# Editing a nanobody against ribosome hibernation promoting factor

Our target was ribosome hibernation promoting factor: MQITIRGHHLSITPAIEENIRDRFTQMTKHIDQVNSMQVKLSKDHQLDKRSKKGSANHIAEAIVRLPGIELFAQASADDMYNAITKLTDKLKRQLDKHRKMQLDYQPMEILAT

Our starting nanobody, numbered sequentially along the chain, was: QVQLQESGGGLVQAGGSLRLSCAASGSISSIAAMGWYRQAPGKQREFVAISLSLMTYYAGSVKGRFTISRDNAKNTVYLQMNSLEPEDTAVYYCNVMQGDDDYWGQGTQVTVSA

Every structure and every verdict here came from computation, and none from measurement.

## L to K at position 52, S to G at position 53

We began in CDR2, with L to K at position 52 and S to G at position 53. The predicted grip loosened sharply against the template, our best design so far, which at this point was the starting nanobody. Binder L52 had rested against target E61, on a strand, while binder S53 hydrogen-bonded to it. The variant had no reliable pose, and this pair alone could not tell us which edit to blame.

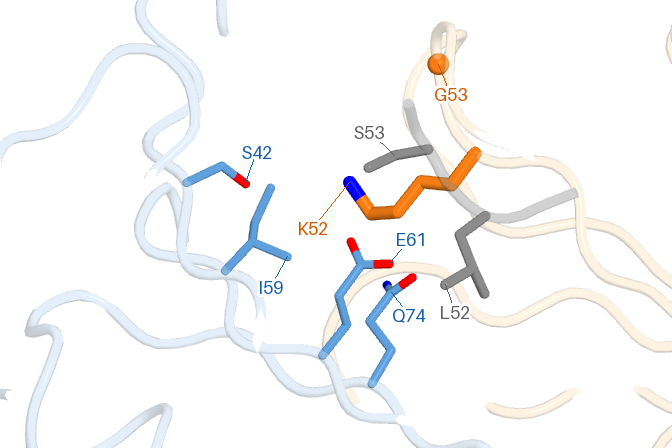
L to K at position 52 and S to G at position 53 near target E61, with old side chains gray, new ones orange and target residues blue. The close-ups each come from a single predicted structure, whose polar contacts are dashed; a bond that most other predictions lack is treated as absent in the text.

## L to K at position 52

Then came L to K at position 52 by itself. Per the model, it probably impaired recognition severely. You might expect lysine to pair with target E61, but no convincing complex emerged. This edit sufficed for the damage, perhaps because a long, charged side chain could not be accommodated where leucine had packed.

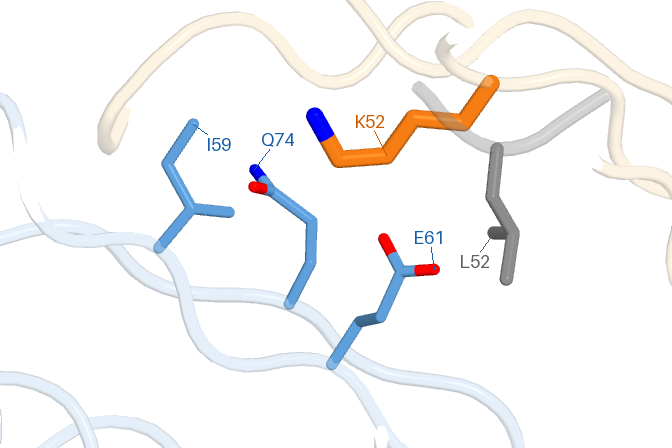
L to K at position 52, with target I59, E61 and Q74.

## I to V at position 31, S to Y at position 53

Here we modeled I to V at position 31, in CDR1, with S to Y at position 53, and binding appeared essentially unaffected. The smaller valine kept isoleucine's packing on target I59 and its backbone hydrogen bond to target Q74, and also touched target L47. Tyrosine traded serine's side-chain bond to target E61 for packing on target I59, keeping the backbone bond. Elsewhere, binder D100 lost its salt bridge to target R93. The template stayed.

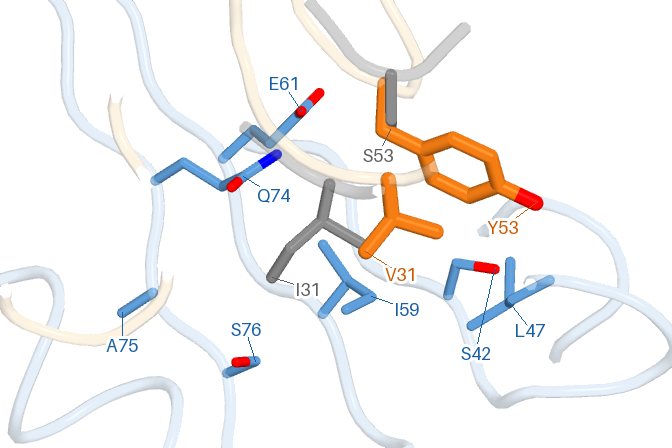
I to V at position 31 and S to Y at position 53, with target L47, I59, E61 and Q74.

## Y to F at position 57

With Y to F at position 57, in CDR2, the predicted grip neither tightened nor loosened. Both rings lay against target I63 and F72, hydrophobic strand residues. That suggested the ring mattered more than the hydroxyl in this template, and we kept tyrosine.

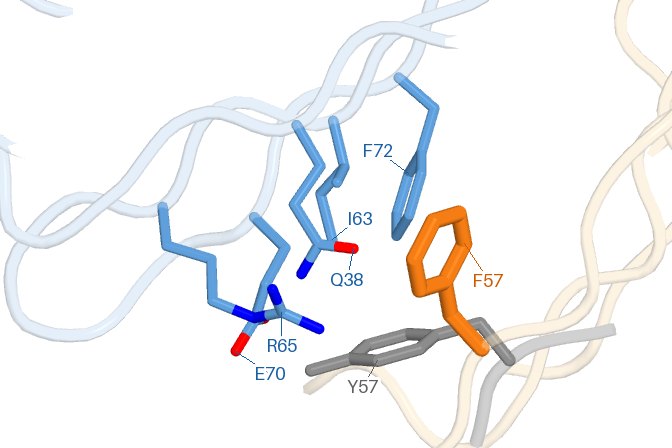
Y to F at position 57, with target I63, R65 and F72.

## A to T at position 33, L to Y at position 52

Next, A to T at position 33, in CDR1, accompanied L to Y at position 52. Per the model, recognition probably suffered badly. Binder A33 had made a backbone hydrogen bond to target Q74, and binder L52 had packed on target E61. Both replacements added bulk, so crowding was plausible, but without a trustworthy pose we could not locate the problem.

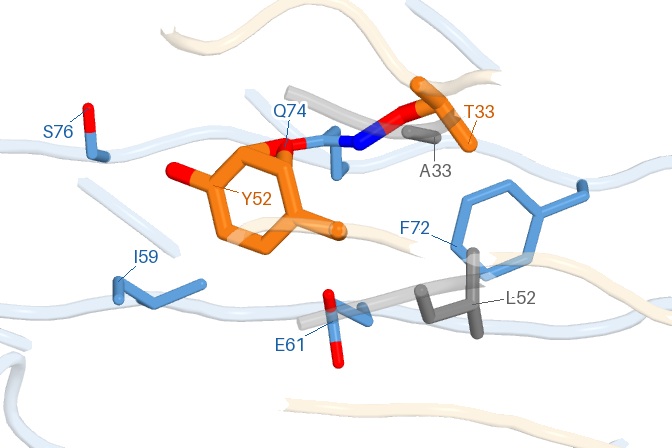
A to T at position 33 and L to Y at position 52, with target E61, F72 and Q74.

## A to G at position 32

Modeling A to G at position 32, in CDR1, appeared to leave binding about where it was. Alanine and glycine each only grazed target Q74, so the methyl group seemed dispensable. The pose did shift, and binder I31 lost its backbone bond to target Q74. We stayed with the template.

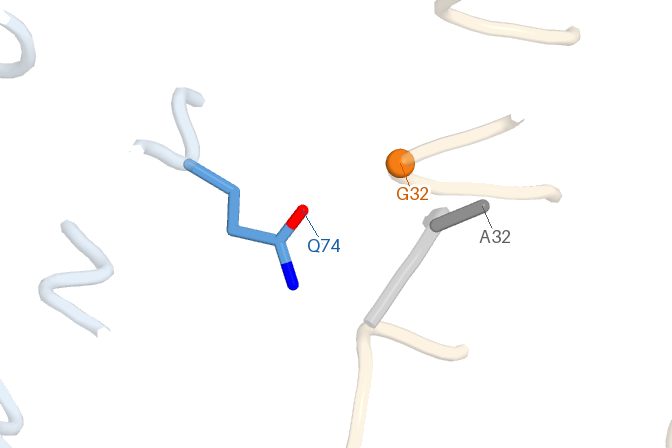
A to G at position 32, with target Q74.

## L to H at position 52

For L to H at position 52, the predicted grip loosened. Leucine's packing on target E61 gave way to an uncertain pose. Histidine can hydrogen-bond to glutamate, but, as with lysine, offering that residue a polar partner from here brought no predicted benefit.

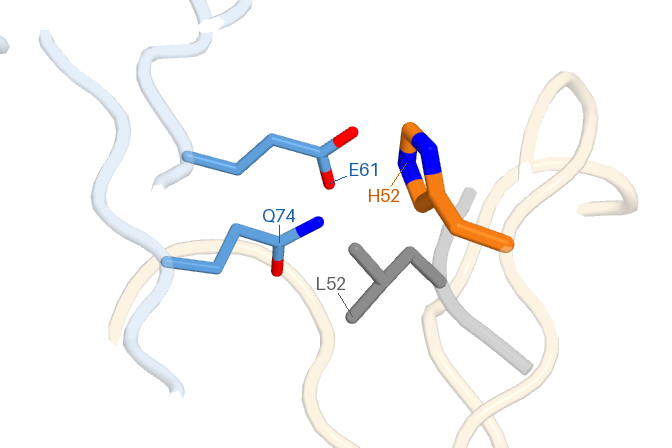
L to H at position 52, with target E61 and Q74.

## L to I at position 52, L to V at position 54

This variant combined L to I at position 52 with L to V at position 54, also in CDR2. Per the model, it probably impaired recognition. The leucines had packed on target E61 and on target H8 and K40, respectively, and the variant could not be placed with confidence. Both replacements branch close to the backbone, which may have strained the loop, though their effects were not separated.

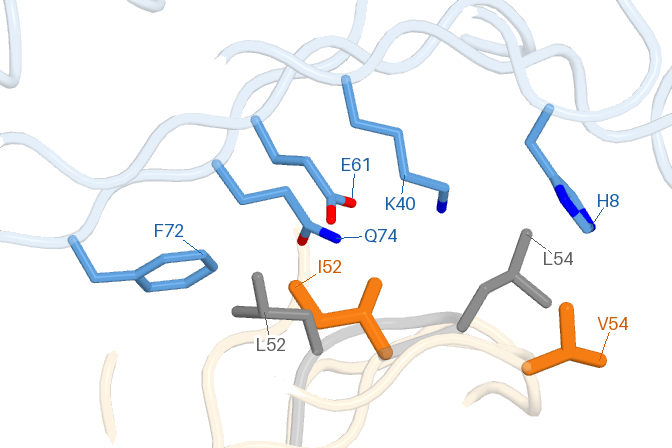
L to I at position 52 and L to V at position 54, with target H8, K40 and E61.

## L to I at position 54

What we modeled next was L to I at position 54, and it appeared to leave binding unaffected. Isoleucine packed on target H8 and K40 as leucine had, so branching was tolerable here. In CDR3, binder M97 left target F72, and the bridge from binder D100 to target R93 disappeared. The template was unchanged.

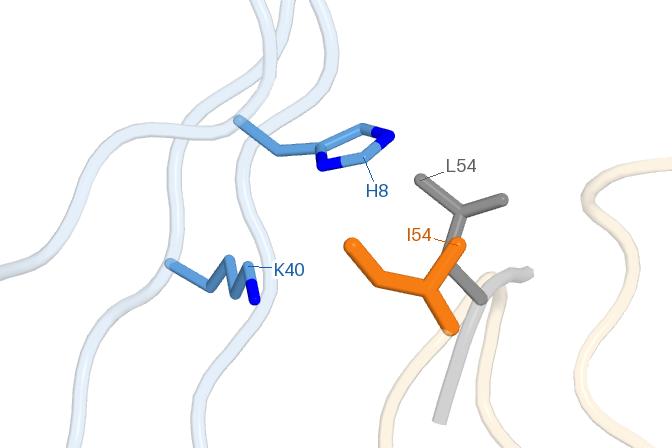
L to I at position 54, with target H8 and K40.

## D to K at position 100

With D to K at position 100, in CDR3, the predicted grip tightened greatly. Notice that aspartate had formed a salt bridge with target R93, whereas lysine found no lasting partner. Elsewhere, binder I31 gained packing on target Q74 and A75, and binder M55 on target A62. Perhaps giving up the bridge let the nanobody settle better against the strands, but the contacts did not really explain so large a gain. This variant became the template.

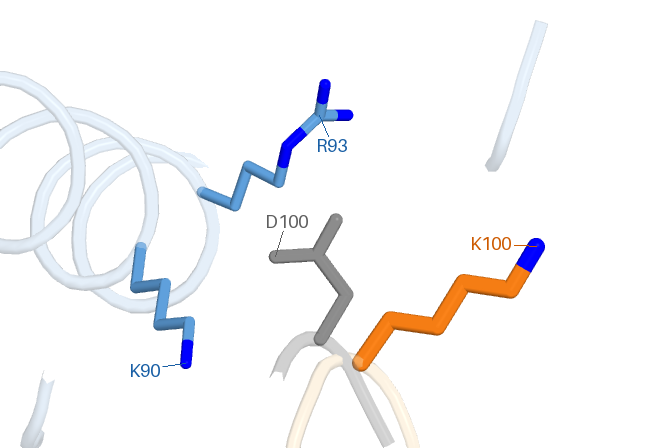
D to K at position 100, with target K90 and R93.

## I to N at position 50, L to I at position 54

On that template came I to N at position 50 and L to I at position 54, both in CDR2. Per the model, recognition was probably much poorer. Binder I50 had packed on target F72, while binder L54 lay among target H8, K40, L41, S42, I59 and E61. No dependable pose remained. Since isoleucine at 54 had been tolerated earlier, polar asparagine against an aromatic ring was the likelier culprit, although it was never tested alone.

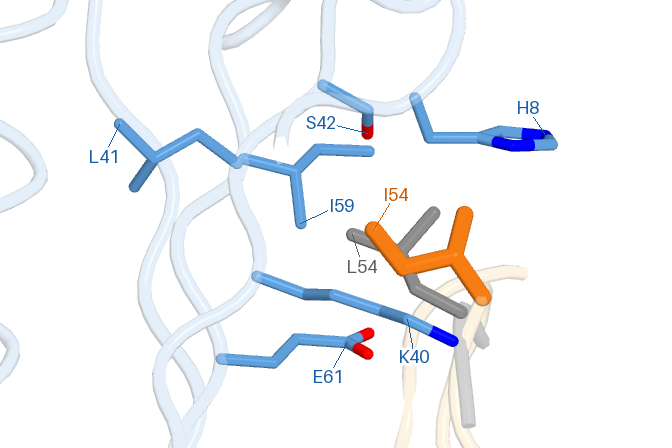
L to I at position 54, one of this variant's edits, with target H8, K40, I59 and E61.

## M to F at position 55, Y to K at position 57

We then modeled M to F at position 55 with Y to K at position 57, both in CDR2, and binding appeared heavily impaired. Binder M55 had stretched across target K40, E61, A62 and I63. Binder Y57 had covered target I63 and F72 and hydrogen-bonded to target R65. The variant's placement was unreliable. A rigid ring at 55 may have fitted badly, or a positive charge at 57 may have been unwelcome beside arginine.

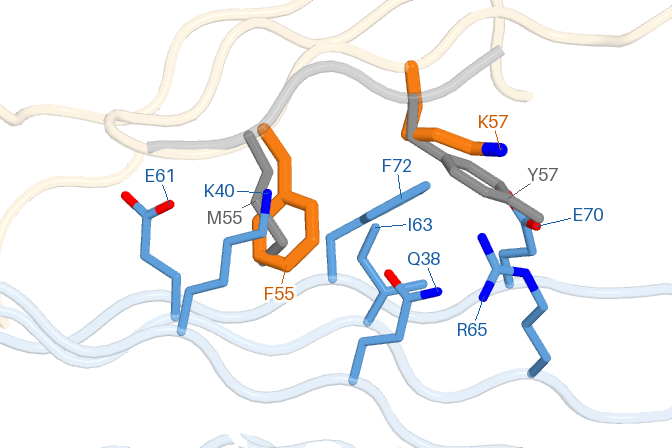
M to F at position 55 and Y to K at position 57, with target K40, I63, R65 and F72.

## M to D at position 55, Y to E at position 57

With M to D at position 55 and Y to E at position 57, the predicted grip loosened drastically. Acids might have paired with target K40 and R65, yet no credible pose was found. They replaced the side chains covering target I63 and F72, and aspartate also risked repelling target E61. Taken together, the variants at these positions suggested that nonpolar coverage mattered more than matching charges.

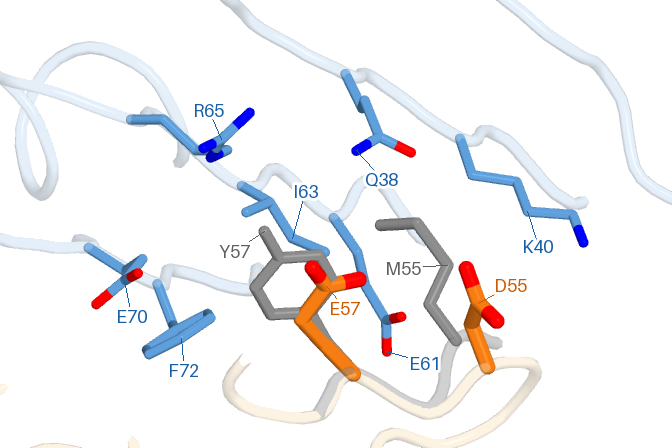
M to D at position 55 and Y to E at position 57, laid onto the template's pose, with target K40, E61, I63 and R65.

## S to Y at position 53

Now S to Y at position 53 appeared alone. Per the model, it probably impaired recognition. Tyrosine gave up serine's side-chain bond to target E61, kept the backbone bond, packed on target L47 and I59, and hydrogen-bonded to target D44. Binder L52 also reached target I63. But binder I31 lost its packing on target I59, Q74 and A75, so the ring may have displaced CDR1 in this setting. Serine stayed.

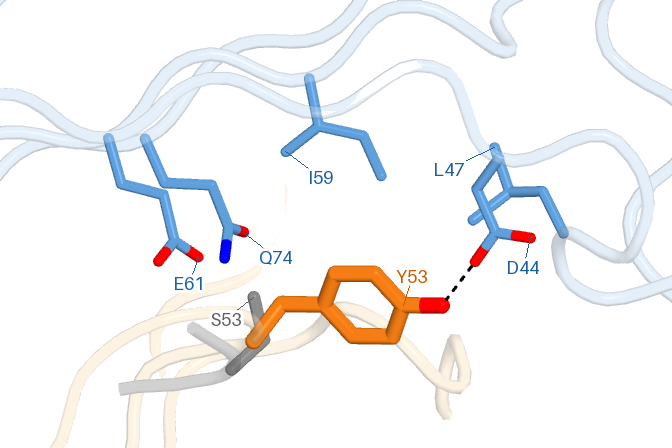
S to Y at position 53, with target D44, L47, I59 and E61.

## L to G at position 52

The edit modeled here was L to G at position 52, and it appeared to enhance binding. Glycine scarcely brushed target E61, where leucine had packed. Yet binder A33 now reached target F72, and framework residues F47 and Q44 of the binder reached target I63 and M101, respectively. Binder I31 lost packing on target Q74, A75 and S76. Removing the side chain may have let the surfaces close differently, which would fit the poor showing of bulkier replacements. This became the template.

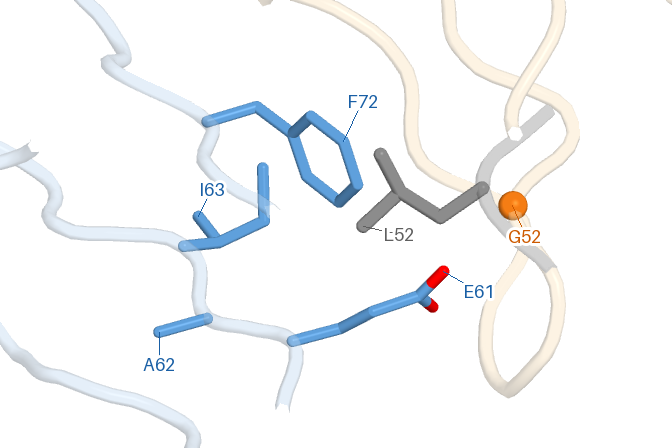
L to G at position 52, with target E61, I63 and F72.

## L to P at position 54

For L to P at position 54, the predicted grip loosened dramatically. Leucine had packed broadly and made backbone hydrogen bonds to target K40 and E61, whereas proline only touched target H8. Binder M55 also lost its hold on target E61 and A62, and new contacts from binder A33 and Y57 did not compensate. Proline has no backbone NH and restricts the chain, so it probably disrupted the loop's pairing with the strands.

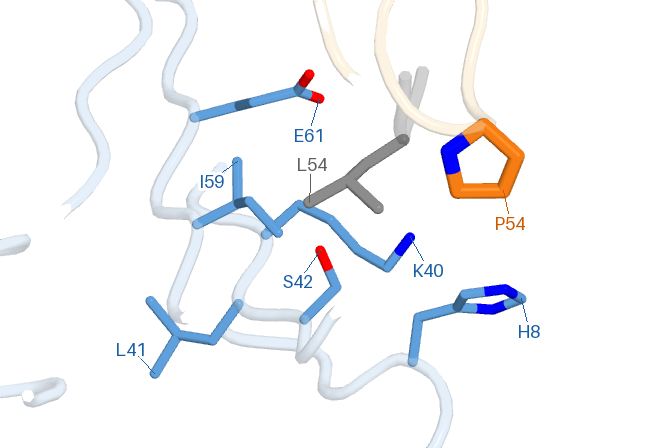
L to P at position 54, with target H8, K40 and E61.

## G to P at position 52

Then we had G to P at position 52. Per the model, recognition probably deteriorated greatly. Unlike glycine, proline packed on target E61 and F72, and binder Y57 and Y58 gained contacts too. But backbone bonds from binder S53 to target E61 and from binder L54 to target K40 vanished, as did binder A33's packing on target F72. Room and flexibility at 52 seemed worth more than direct contact.

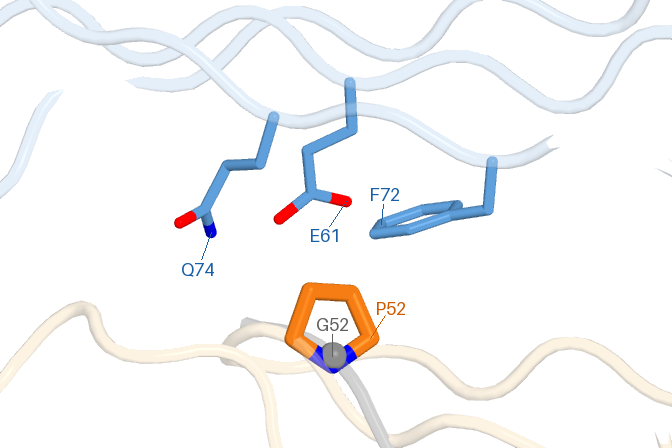
G to P at position 52, with target E61, F72 and Q74.

## S to Y at position 53, M to Q at position 97

We modeled S to Y at position 53 together with M to Q at position 97, in CDR3, and binding appeared to improve. Tyrosine kept serine's backbone bond to target E61 and added packing on target I59. Glutamine retained methionine's packing on target F72, while its amide bonded to the backbone of target Q74 and to target K90, on a helix. Binder G99 lost its own bond to that lysine.

It was tempting to credit glutamine, since tyrosine alone had fared poorly. But that was before glycine arrived at 52, so neither edit was isolated here. Both entered the template.

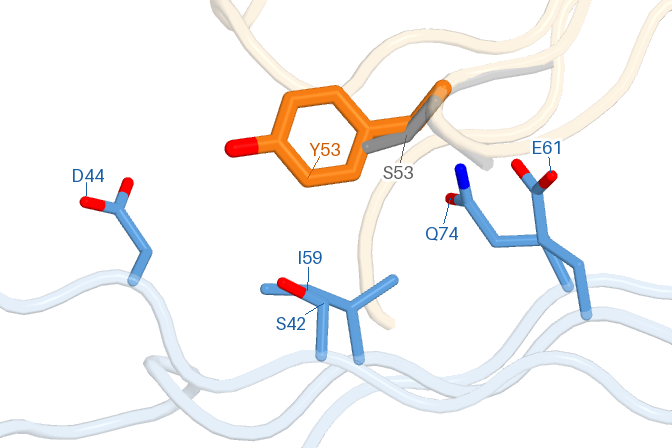
S to Y at position 53, one of this variant's edits, with target I59, E61 and Q74.

## A to K at position 59

With A to K at position 59, in CDR2, the predicted grip was no tighter and no looser. Alanine had hardly reached target E70. Lysine packed against it, formed a salt bridge with it and bonded to the backbone of target G68. Meanwhile, target K90 switched partners from binder Q97 back to binder G99. The new polar contacts may only have repaid the cost of displacing water, and we kept alanine.

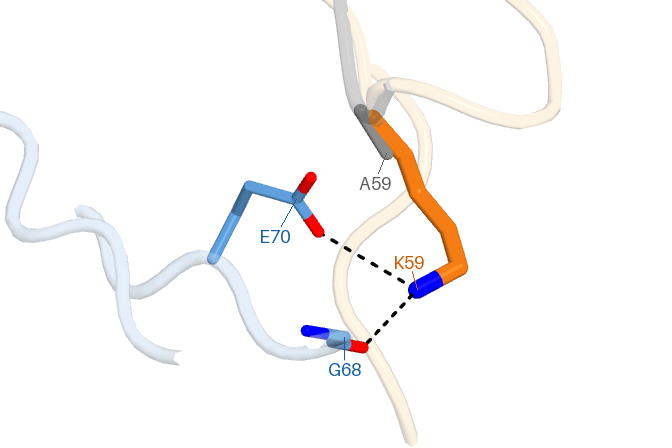
A to K at position 59, with target G68 and E70.

## What this target wanted from a binder

The best design carried G52, Y53, Q97 and K100. It had a confident modeled interface and was predicted to bind far better than the start.

Its sequence was: QVQLQESGGGLVQAGGSLRLSCAASGSISSIAAMGWYRQAPGKQREFVAISGYLMTYYAGSVKGRFTISRDNAKNTVYLQMNSLEPEDTAVYYCNVQQGKDDYWGQGTQVTVSA

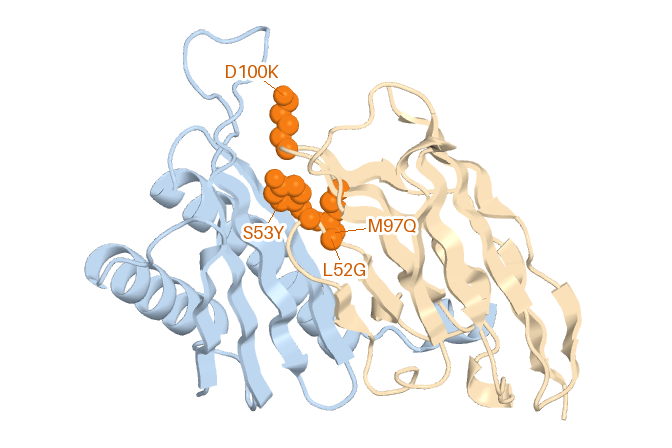
The whole final complex, with the target pale blue, the binder pale orange and side chains that differ from the start as orange spheres.

So what did the predictions favor? First, nonpolar coverage of target I63 and F72, supplied by binder A33, F47, I50, M55 and an aromatic ring at 57. Second, a CDR2 backbone that could hydrogen-bond to target K40 and E61 through positions 53 to 55, with glycine at 52 and leucine, or in one template isoleucine, at 54.

Around that core, they favored a branched hydrophobic residue at binder position 31 against target I59. Tyrosine at 53 depended on context, and advanced only alongside glycine at 52 and glutamine at 97. That glutamine joined binder D102 in engaging target K90, while binder Q44 met target H98 and M101. At binder position 100, lysine was preferred to aspartate despite having no steady partner.

The predictions disfavored bulk at 52, proline at 52 or 54, and variants that put charged residues at 55 or 57 or a polar one at 50. Nor did they reward salt bridges for their own sake: what seemed to count was how the whole nanobody sat against the target's strands.